Changing a minibinder against a LysR substrate-binding domain

The starting design is a 73-residue minibinder that lays a strand and a helix against its target, a LysR substrate-binding domain-containing protein from Roseobacteraceae. All structures and binding effects here are predictions, not measurements, and may be mistaken.

Target: MRYGRGSFGANCADLLFREHCQIIVAPKFLDQHPDFDPAAPMATLDPRLIFDHGDPHDAGWVTWPVWSGLTGQSLPDRGQISKIGSYPTMLDLVSAGEGIGIGTMGLEDELVGSGAIVRVGTPITRDGFGYYLVYREELLDKPSFARLRDHLLDQL

Starting design: HIELFIITTKEDEDGNGFVIIEIADSYDLSNSEKIKKILRHLDELIEYAKEHDGQMLKILYSLKEFFEEELNQ

This is the structural model for those sequences.
Amino acid sequence: MRYGRGSFGANCADLLFREHCQIIVAPKFLDQHPDFDPAAPMATLDPRLIFDHGDPHDAGWVTWPVWSGLTGQSLPDRGQISKIGSYPTMLDLVSAGEGIGIGTMGLEDELVGSGAIVRVGTPITRDGFGYYLVYREELLDKPSFARLRDHLLDQL
Amino acid sequence: HIELFIITTKEDEDGNGFVIIEIADSYDLSNSEKIKKILRHLDELIEYAKEHDGQMLKILYSLKEFFEEELNQ
């Protein structure tokens, strides 16, 4: 599965939602690091407590270098952030209160729902990237499709 | 065949992909057996998405809710 900008030729396209990423952290990590500022993680945390995951050649992941480019904040000069071998392993470490990471593709939703982790800071979105409903305009004349479209647009 | 929608990924000219839920021109909810088939397909997609695309899960659950309501009408 890959992500990119929306362009769909002659069909109608509705954006359902943009790709959505945010800093994730365990509540106990926040208690242990009262000086941590989600708006400036690179300035307020030891870089070893900042977890990065994913393949640098896969543009679908929002890694800390991507976050740096989107927010205009520099990566730390002195230290290297911790490289974690997989997203699930990064989630385990964050849930254990060992550091912070970037929640990508909503895979962290169950852990957020249970309260094991929380989202902090400003959500990151990329223009044109996301999830689209695509259809020929003539389908809008079918009430059964209009109900589906309205349902999705209202719920998402 | 009888699918009412297709979920595909596409790449732009820069190599980035995006996710499309494309609705079939033949979209029609008058046949409950078609709705039941869609719901079975959605269950398969949900299991795939749990490991590969959590944001797609939001869409898949919303679709499942919609089609379950339509089946029970």

The binder's second strand pairs, through Val19, Ile21 and Ile23, with the target strand spanning Gly130 to Val134. Its second helix sets Ile59 against target Leu16, Phe17, Tyr131 and Leu156, and Phe66 against target Arg147, Leu148 and His151. Each candidate changes the binder and is compared with the parent sequence, the best design so far.

1. Problem: Does a candidate with alanine in place of Ser62 gain or lose affinity? Solution: Neither; predicted affinity is about unchanged, and the parent sequence stays. This helix position loses its side-chain hydrogen bond to target His151 but keeps the backbone one, so the hydroxyl appears dispensable here.

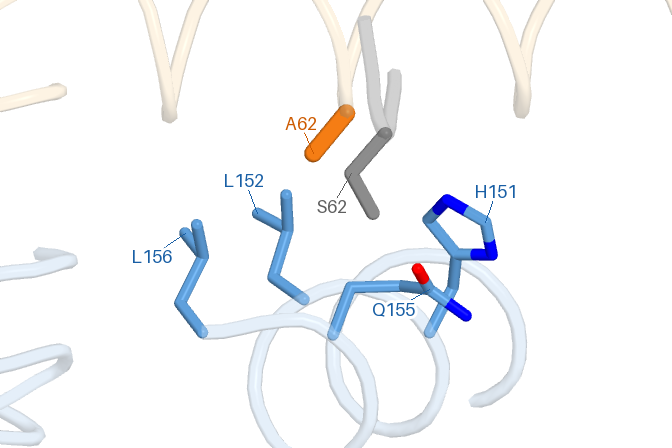
Alanine in place of Ser62 near target His151 and Gln155, with the old side chain gray, the new one orange and target residues blue. Dashes in these pictures mark polar contacts in a single prediction; the text follows the consensus of the predictions, so the two can differ.

2. Problem: Imagine arginine in place of Gln55 and methionine in place of Leu63, both in the second helix. How would affinity compare? Solution: It is predicted to be comparable, so neither is kept. Arg55 forms a salt bridge with target Glu19 but gives up contact with target Phe17 and Met105 and approaches the target's like-charged Arg126, effects that may cancel. Met63 touches target Leu152, as leucine does.

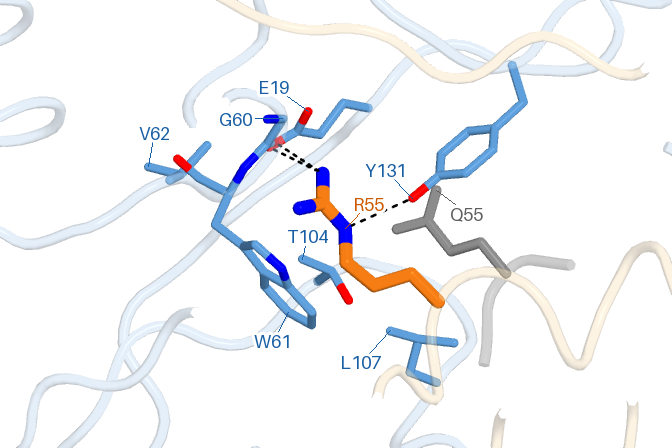
Arginine in place of Gln55, with target Glu19, Trp61 and Tyr131.

3. Problem: How does a candidate with asparagine in place of Asp12 and leucine in place of Phe18 stack up? Solution: It is roughly level in predicted binding and is set aside. Strand position 12 has little target contact either way. Strand position 18 trades target Tyr3 and Phe8 for Tyr132, exchanging one hydrophobic contact patch for another.

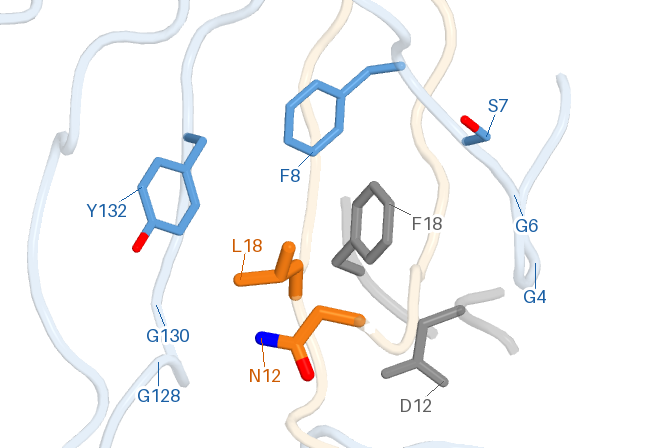
Leucine in place of Phe18 and asparagine in place of Asp12, with target Phe8 and Tyr132.

4. Problem: Do valine in place of Ile21 and arginine in place of Lys58 strengthen binding? Solution: No, modelled binding stays about the same, as does the parent sequence. Val21 preserves the strand pairing and the contact with target Leu133. In the helix, Arg58 rests on target Phe17, which lysine only grazes, while binder Ile20 leaves target Phe8.

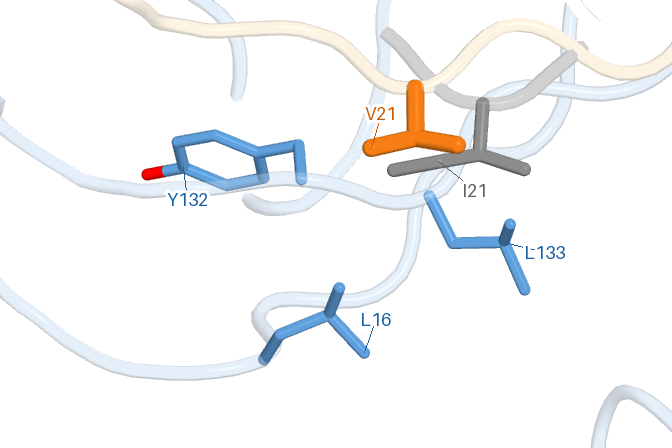
Valine in place of Ile21, with target Tyr132 and Leu133.

5. Problem: With lysine in place of Gly17 and aspartate in place of Glu70, is affinity gained or lost? Solution: Neither, by prediction, and both changes are dropped. The binder shifts, and strand residue Lys17 takes over the contact with target Phe129 from binder Asn16. At the helix end, the shorter Asp70 still forms the salt bridge to target Arg147.

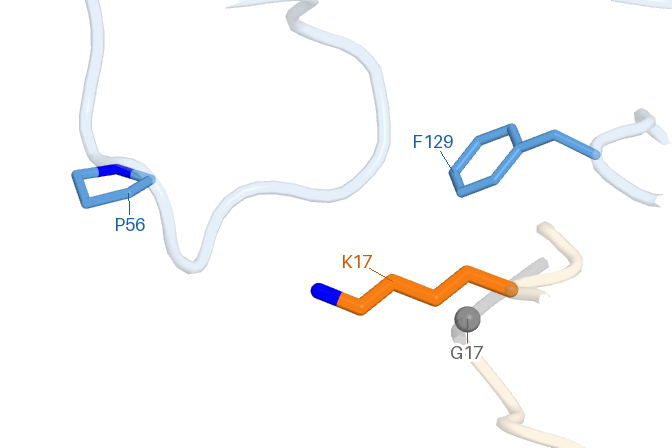
Lysine in place of Gly17 near target Pro56 and Phe129, with the old binder laid onto the new pose.

6. Problem: Suppose the binder has tyrosine in place of Leu29 and glutamine in place of Glu70. How does affinity compare? Solution: Computed affinity is similar, and the parent sequence stands. Loop residue Tyr29 still meets target Ser144, though neighbouring Tyr27 loses hydrogen bonds. Neutral Gln70 gives up the salt bridge to target Arg147, which therefore seems inessential.

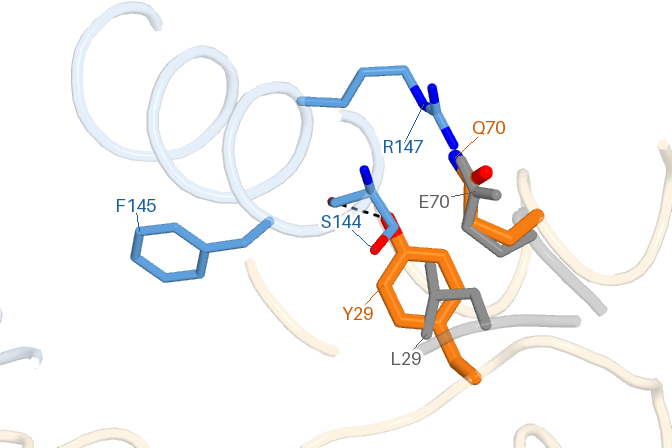
Tyrosine in place of Leu29 and glutamine in place of Glu70, with target Ser144 and Arg147.

7. Problem: Where do aspartate in place of Glu3 and arginine in place of Lys58 put the binder? Solution: Ahead in predicted binding, and this becomes the parent sequence. Glu3, in the opening loop, has no lasting contact, whereas Asp3 hydrogen-bonds to target Ser144. The pose moves: binder Phe5 settles on target Ser144, Phe145 and Leu148, and binder Val19 releases target Gly130. Arg58 again meets target Phe17. Since it brings no gain in candidate 4, the aspartate may matter more, but neither change is tested alone.

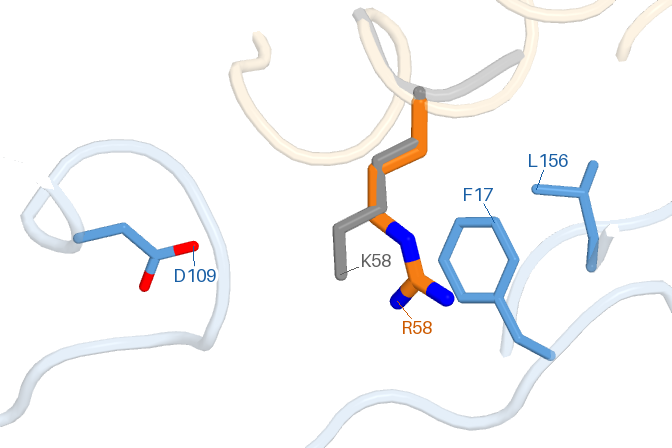
Arginine in place of Lys58, with target Phe17, Asp109 and Leu156.

8. Problem: Is binding strengthened by lysine in place of Gly54 and lysine in place of Arg58? Solution: No, it is predicted to be far weaker, and both are rejected. At the start of the helix, Lys54 only brushes target Leu107, while Lys58 leaves target Phe17 for Leu156. Binder Asp3 and Phe5 lose target Ser144 as the strand returns toward its starting arrangement. Either change could be responsible.

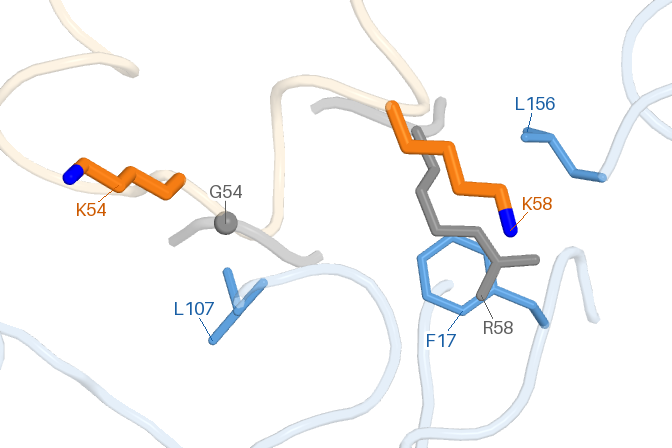
Lysine in place of both Arg58 and Gly54, with target Phe17, Leu107 and Leu156.

9. Problem: Does the binder gain or lose affinity with phenylalanine in place of Ser62? Solution: It loses a great deal of predicted affinity, so serine stays. The ring contacts target Gln155 and Leu156 but cannot make serine's side-chain hydrogen bonds, and the pose shifts, detaching binder Asp3 from target Ser144. Since alanine is tolerated in the starting design, bulk is a likelier cause than the missing hydroxyl.

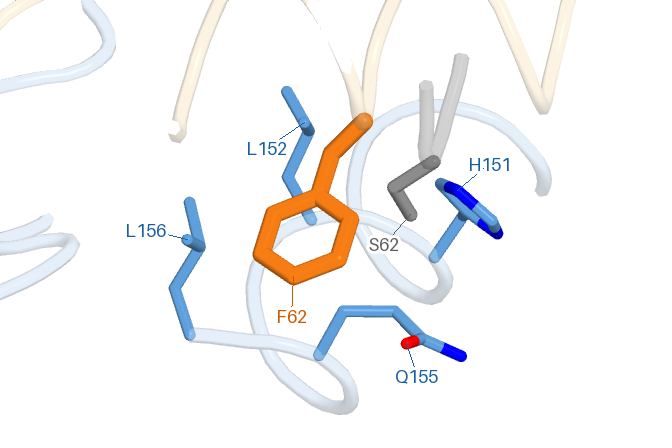
Phenylalanine in place of Ser62, with target His151, Gln155 and Leu156.

10. Problem: Picture alanine in place of Leu4 and proline in place of Gln55. How would affinity compare? Solution: Predicted affinity is much higher, and both enter the parent sequence. Loop position 4 makes no steady contact before or after. Pro55 keeps glutamine's contacts with target Phe17 and Tyr131 and adds Glu19 and Met105, while binder Asp14 gains a backbone hydrogen bond to target Phe129. Proline suits a helix's first turn and may stiffen it, though Ala4 could contribute indirectly.

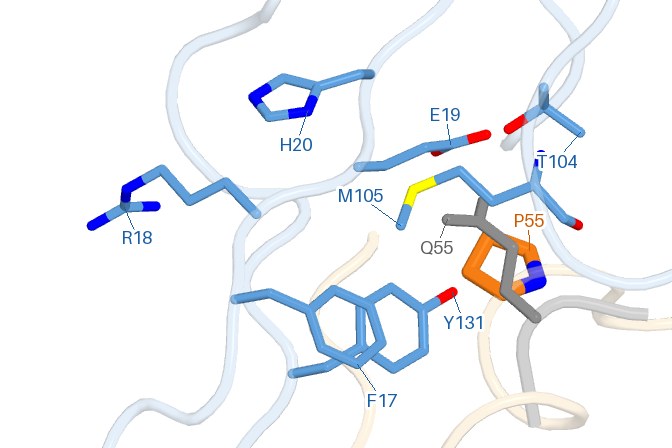
Proline in place of Gln55, with target Phe17, Glu19, Met105 and Tyr131.

11. Problem: How does aspartate in place of Ile2 fare against the parent sequence? Solution: It falls far behind in modelled binding and is discarded. Ile2 only skims target Ser144 and Arg147, and Asp2 holds no contact, so direct interactions explain little. The binder moves, and its His1 and Asp3 lose hydrogen bonds to the target, suggesting that isoleucine helps position the opening loop.

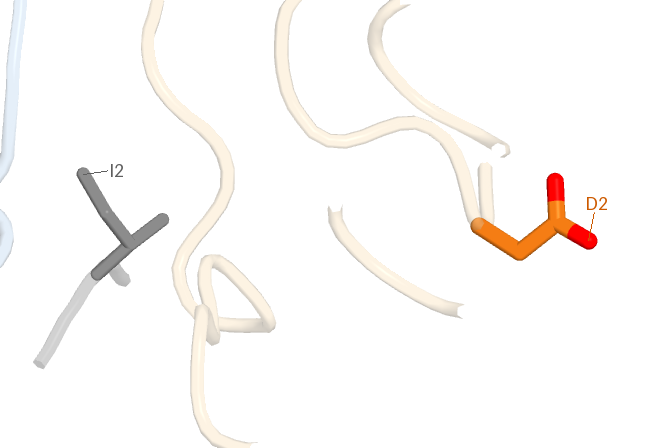
Aspartate in place of Ile2, with the old binder laid onto the new pose and no target residue close enough to draw.

12. Problem: Do leucine in place of Lys10 and lysine in place of Ile59 strengthen binding? Solution: No, predicted binding is far weaker, and neither is kept. The complex cannot be modelled reliably, leaving the new contacts unknown. Lys10, in the first strand, sits off the interface, whereas Ile59 lies among target Leu16, Phe17, Tyr131 and Leu156. Putting a charge in that hydrophobic patch is the likelier cause.

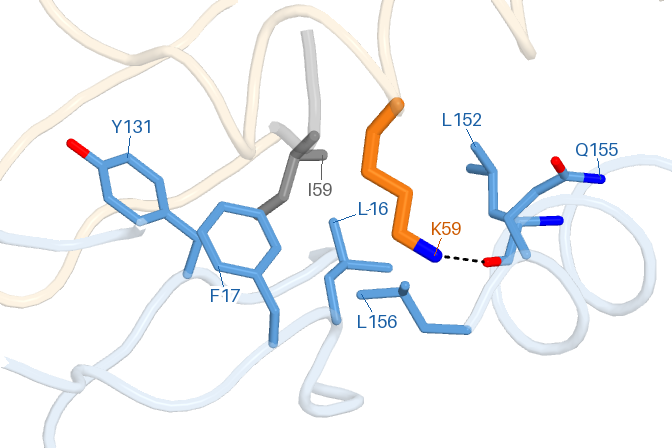
Lysine in place of Ile59, with target Leu16, Phe17, Tyr131 and Leu156.

13. Problem: Is affinity gained or lost with tyrosine in place of Asp14 and asparagine in place of Ser62? Solution: Predicted affinity falls, and the parent sequence stays. Loop residue Tyr14 lacks aspartate's backbone hydrogen bond to target Phe129. Asn62 touches target Leu156 but loses side-chain hydrogen bonds to target His151 and Gln155, and binder Glu65 also releases both. Crowding at position 62 is plausible, though the changes are not separated.

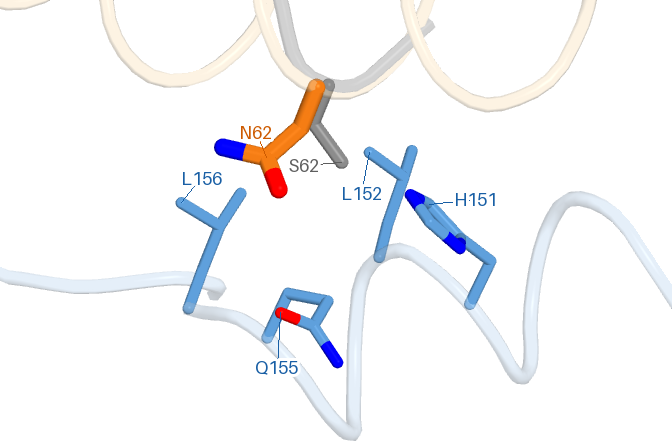
Asparagine in place of Ser62, with target His151, Gln155 and Leu156.

14. Problem: Imagine methionine in place of Phe5 and phenylalanine in place of Leu57. What happens to affinity? Solution: It is computed to be far lower, so both are dropped. Strand residue Phe5 lies on target Ser144, Phe145 and Leu148, and helix residue Leu57 on target Gly106 and Leu107. In the shifted pose, neither replacement holds any contact. Shape may matter here beyond hydrophobicity alone.

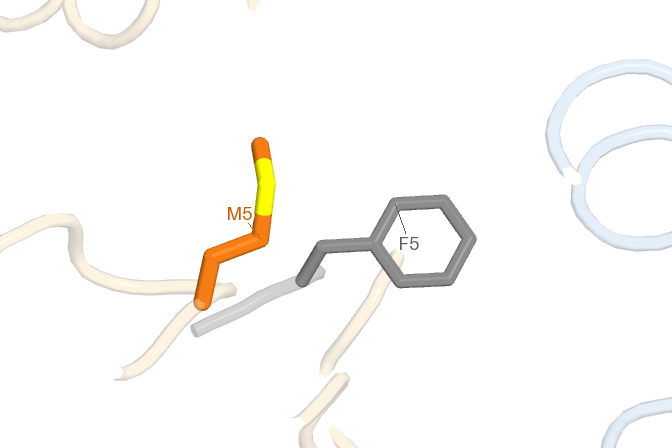
Methionine in place of Phe5, with the old binder laid onto the new pose and no target residue near enough to draw.

15. Problem: How does a candidate with threonine in place of Asn16 and glutamine in place of Glu65 stack up? Solution: It is far behind in predicted binding and is not kept. Strand residue Asn16 hydrogen-bonds to the backbone of target Phe129 and Gly130, whereas the shorter Thr16 only touches target Gly128, and the pose slips. Helix residue Gln65 retains contact with target His151 and Gln155, pointing tentatively to the lost asparagine.

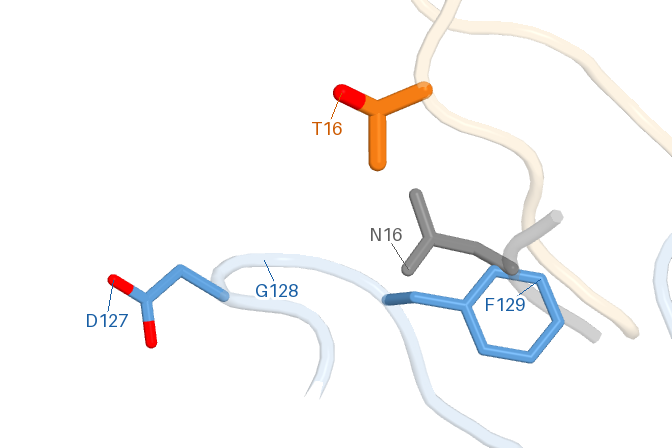
Threonine in place of Asn16 near target Gly128 and Phe129, with the old binder laid onto the new pose.

16. Problem: Do leucine in place of Ile23 and tyrosine in place of Arg58 tighten binding? Solution: No, modelled binding weakens greatly, and the parent sequence remains. Strand residue Leu23 keeps target Leu139 but loses Lys142. Tyr58 still lies on target Phe17 and Met105 but cannot form arginine's salt bridge to target Asp109, a plausible part of the cost. Binder Asp14 and Asn16 also lose hydrogen bonds to target Phe129.

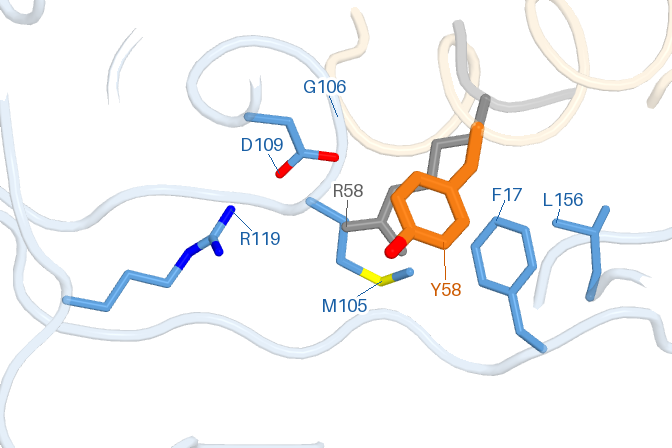
Tyrosine in place of Arg58, with target Phe17, Met105 and Asp109.

17. Problem: With tyrosine in place of Phe18 and valine in place of Ile21, does affinity rise or fall? Solution: Neither; the prediction is about unchanged, and so is the parent sequence. Tyr18 keeps an aromatic ring on target Tyr132 and Val134. The smaller Val21 loses target Leu133 and Leu148 but retains Phe145 and its backbone pairing with Val134, which apparently suffices.

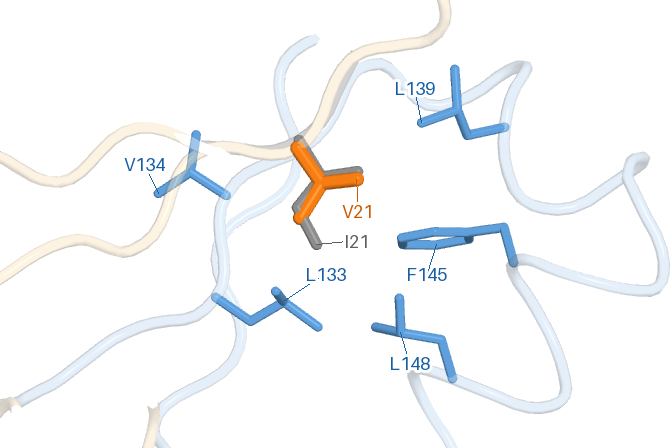
Valine in place of Ile21, with target Leu133, Val134, Phe145 and Leu148.

18. Problem: Consider methionine in place of Phe18 and glutamine in place of Glu65. How would affinity compare? Solution: It is predicted to be lower, and neither is adopted. Met18 keeps target Tyr132 but loses Val134, and the pose shifts, breaking hydrogen bonds from binder His1 and Asp3. A ring may suit this pose, although leucine is tolerated in the starting one. Gln65 keeps its contacts but also appears in candidate 15, so it cannot be cleared.

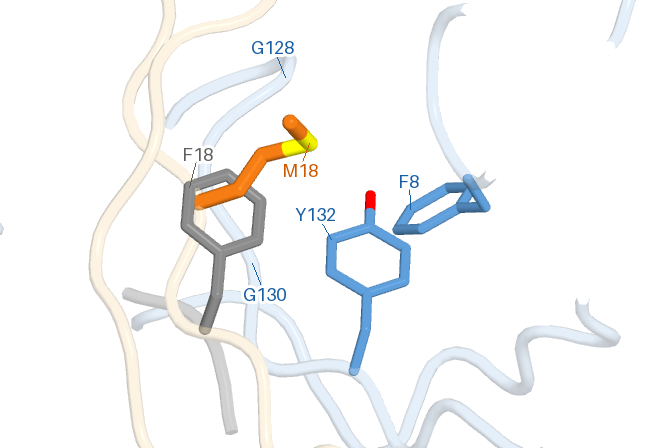
Methionine in place of Phe18 near target Phe8 and Tyr132, with the old binder laid onto the new pose.

19. Problem: Where does proline in place of Gly54 leave the binder? Solution: Ahead in predicted binding, and the change is kept. Glycine hardly reaches the target, whereas the proline ring nestles against target Trp61, Tyr87 and Thr104, and binder Glu51 gains contact with target Pro88. A compact, rigid residue probably fills this space and steadies the helix start in a way that the long, charged lysine of candidate 8 does not.

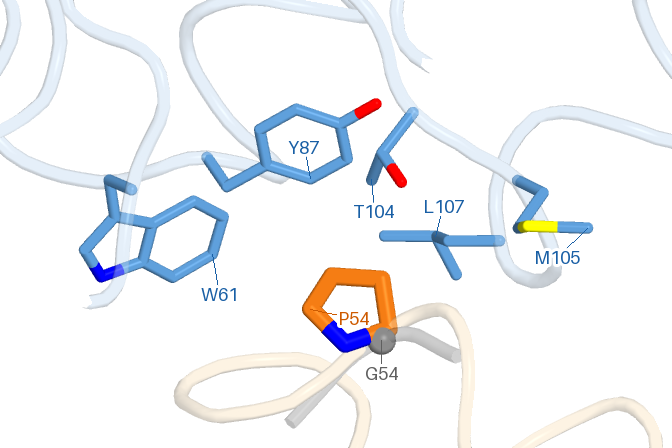
Proline in place of Gly54, with target Trp61, Tyr87 and Thr104.

The best design overall is candidate 19, which carries Asp3, Ala4, Pro54, Pro55 and Arg58. It has a confidently modelled interface and is predicted to bind far better than the start.

Final design: HIDAFIITTKEDEDGNGFVIIEIADSYDLSNSEKIKKILRHLDELIEYAKEHDPPMLRILYSLKEFFEEELNQ

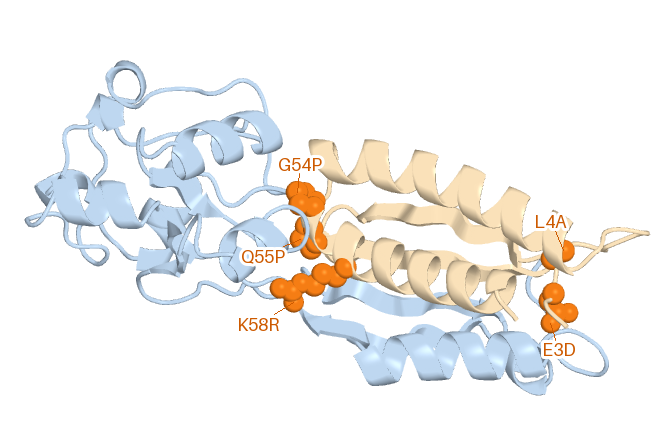
The whole final complex, with the target pale blue, the binder pale orange and side chains that differ from the start as orange spheres.

The predictions favor a binder that pairs its strand, through positions 17, 19 and 21, with target Gly130, Tyr132 and Val134. That strand does well with asparagine at 16, an aromatic ring at 18 and isoleucine or valine at 21. At the binder's N-terminus, they favor Ile2 beside an Asp3 that hydrogen-bonds to target Ser144, and a Phe5 that covers target Phe145 and Leu148.

Along the binder's helix, they favor prolines at 54 and 55, leucine at 57, arginine at 58 facing target Phe17 and Asp109, hydrophobic isoleucine at 59 and a small residue at 62. They argue against bulk at 62 and aspartate at 2 and, less directly because these come paired with other changes, against lysine at 54 or 59 and giving up Phe5, Asn16 or Arg58.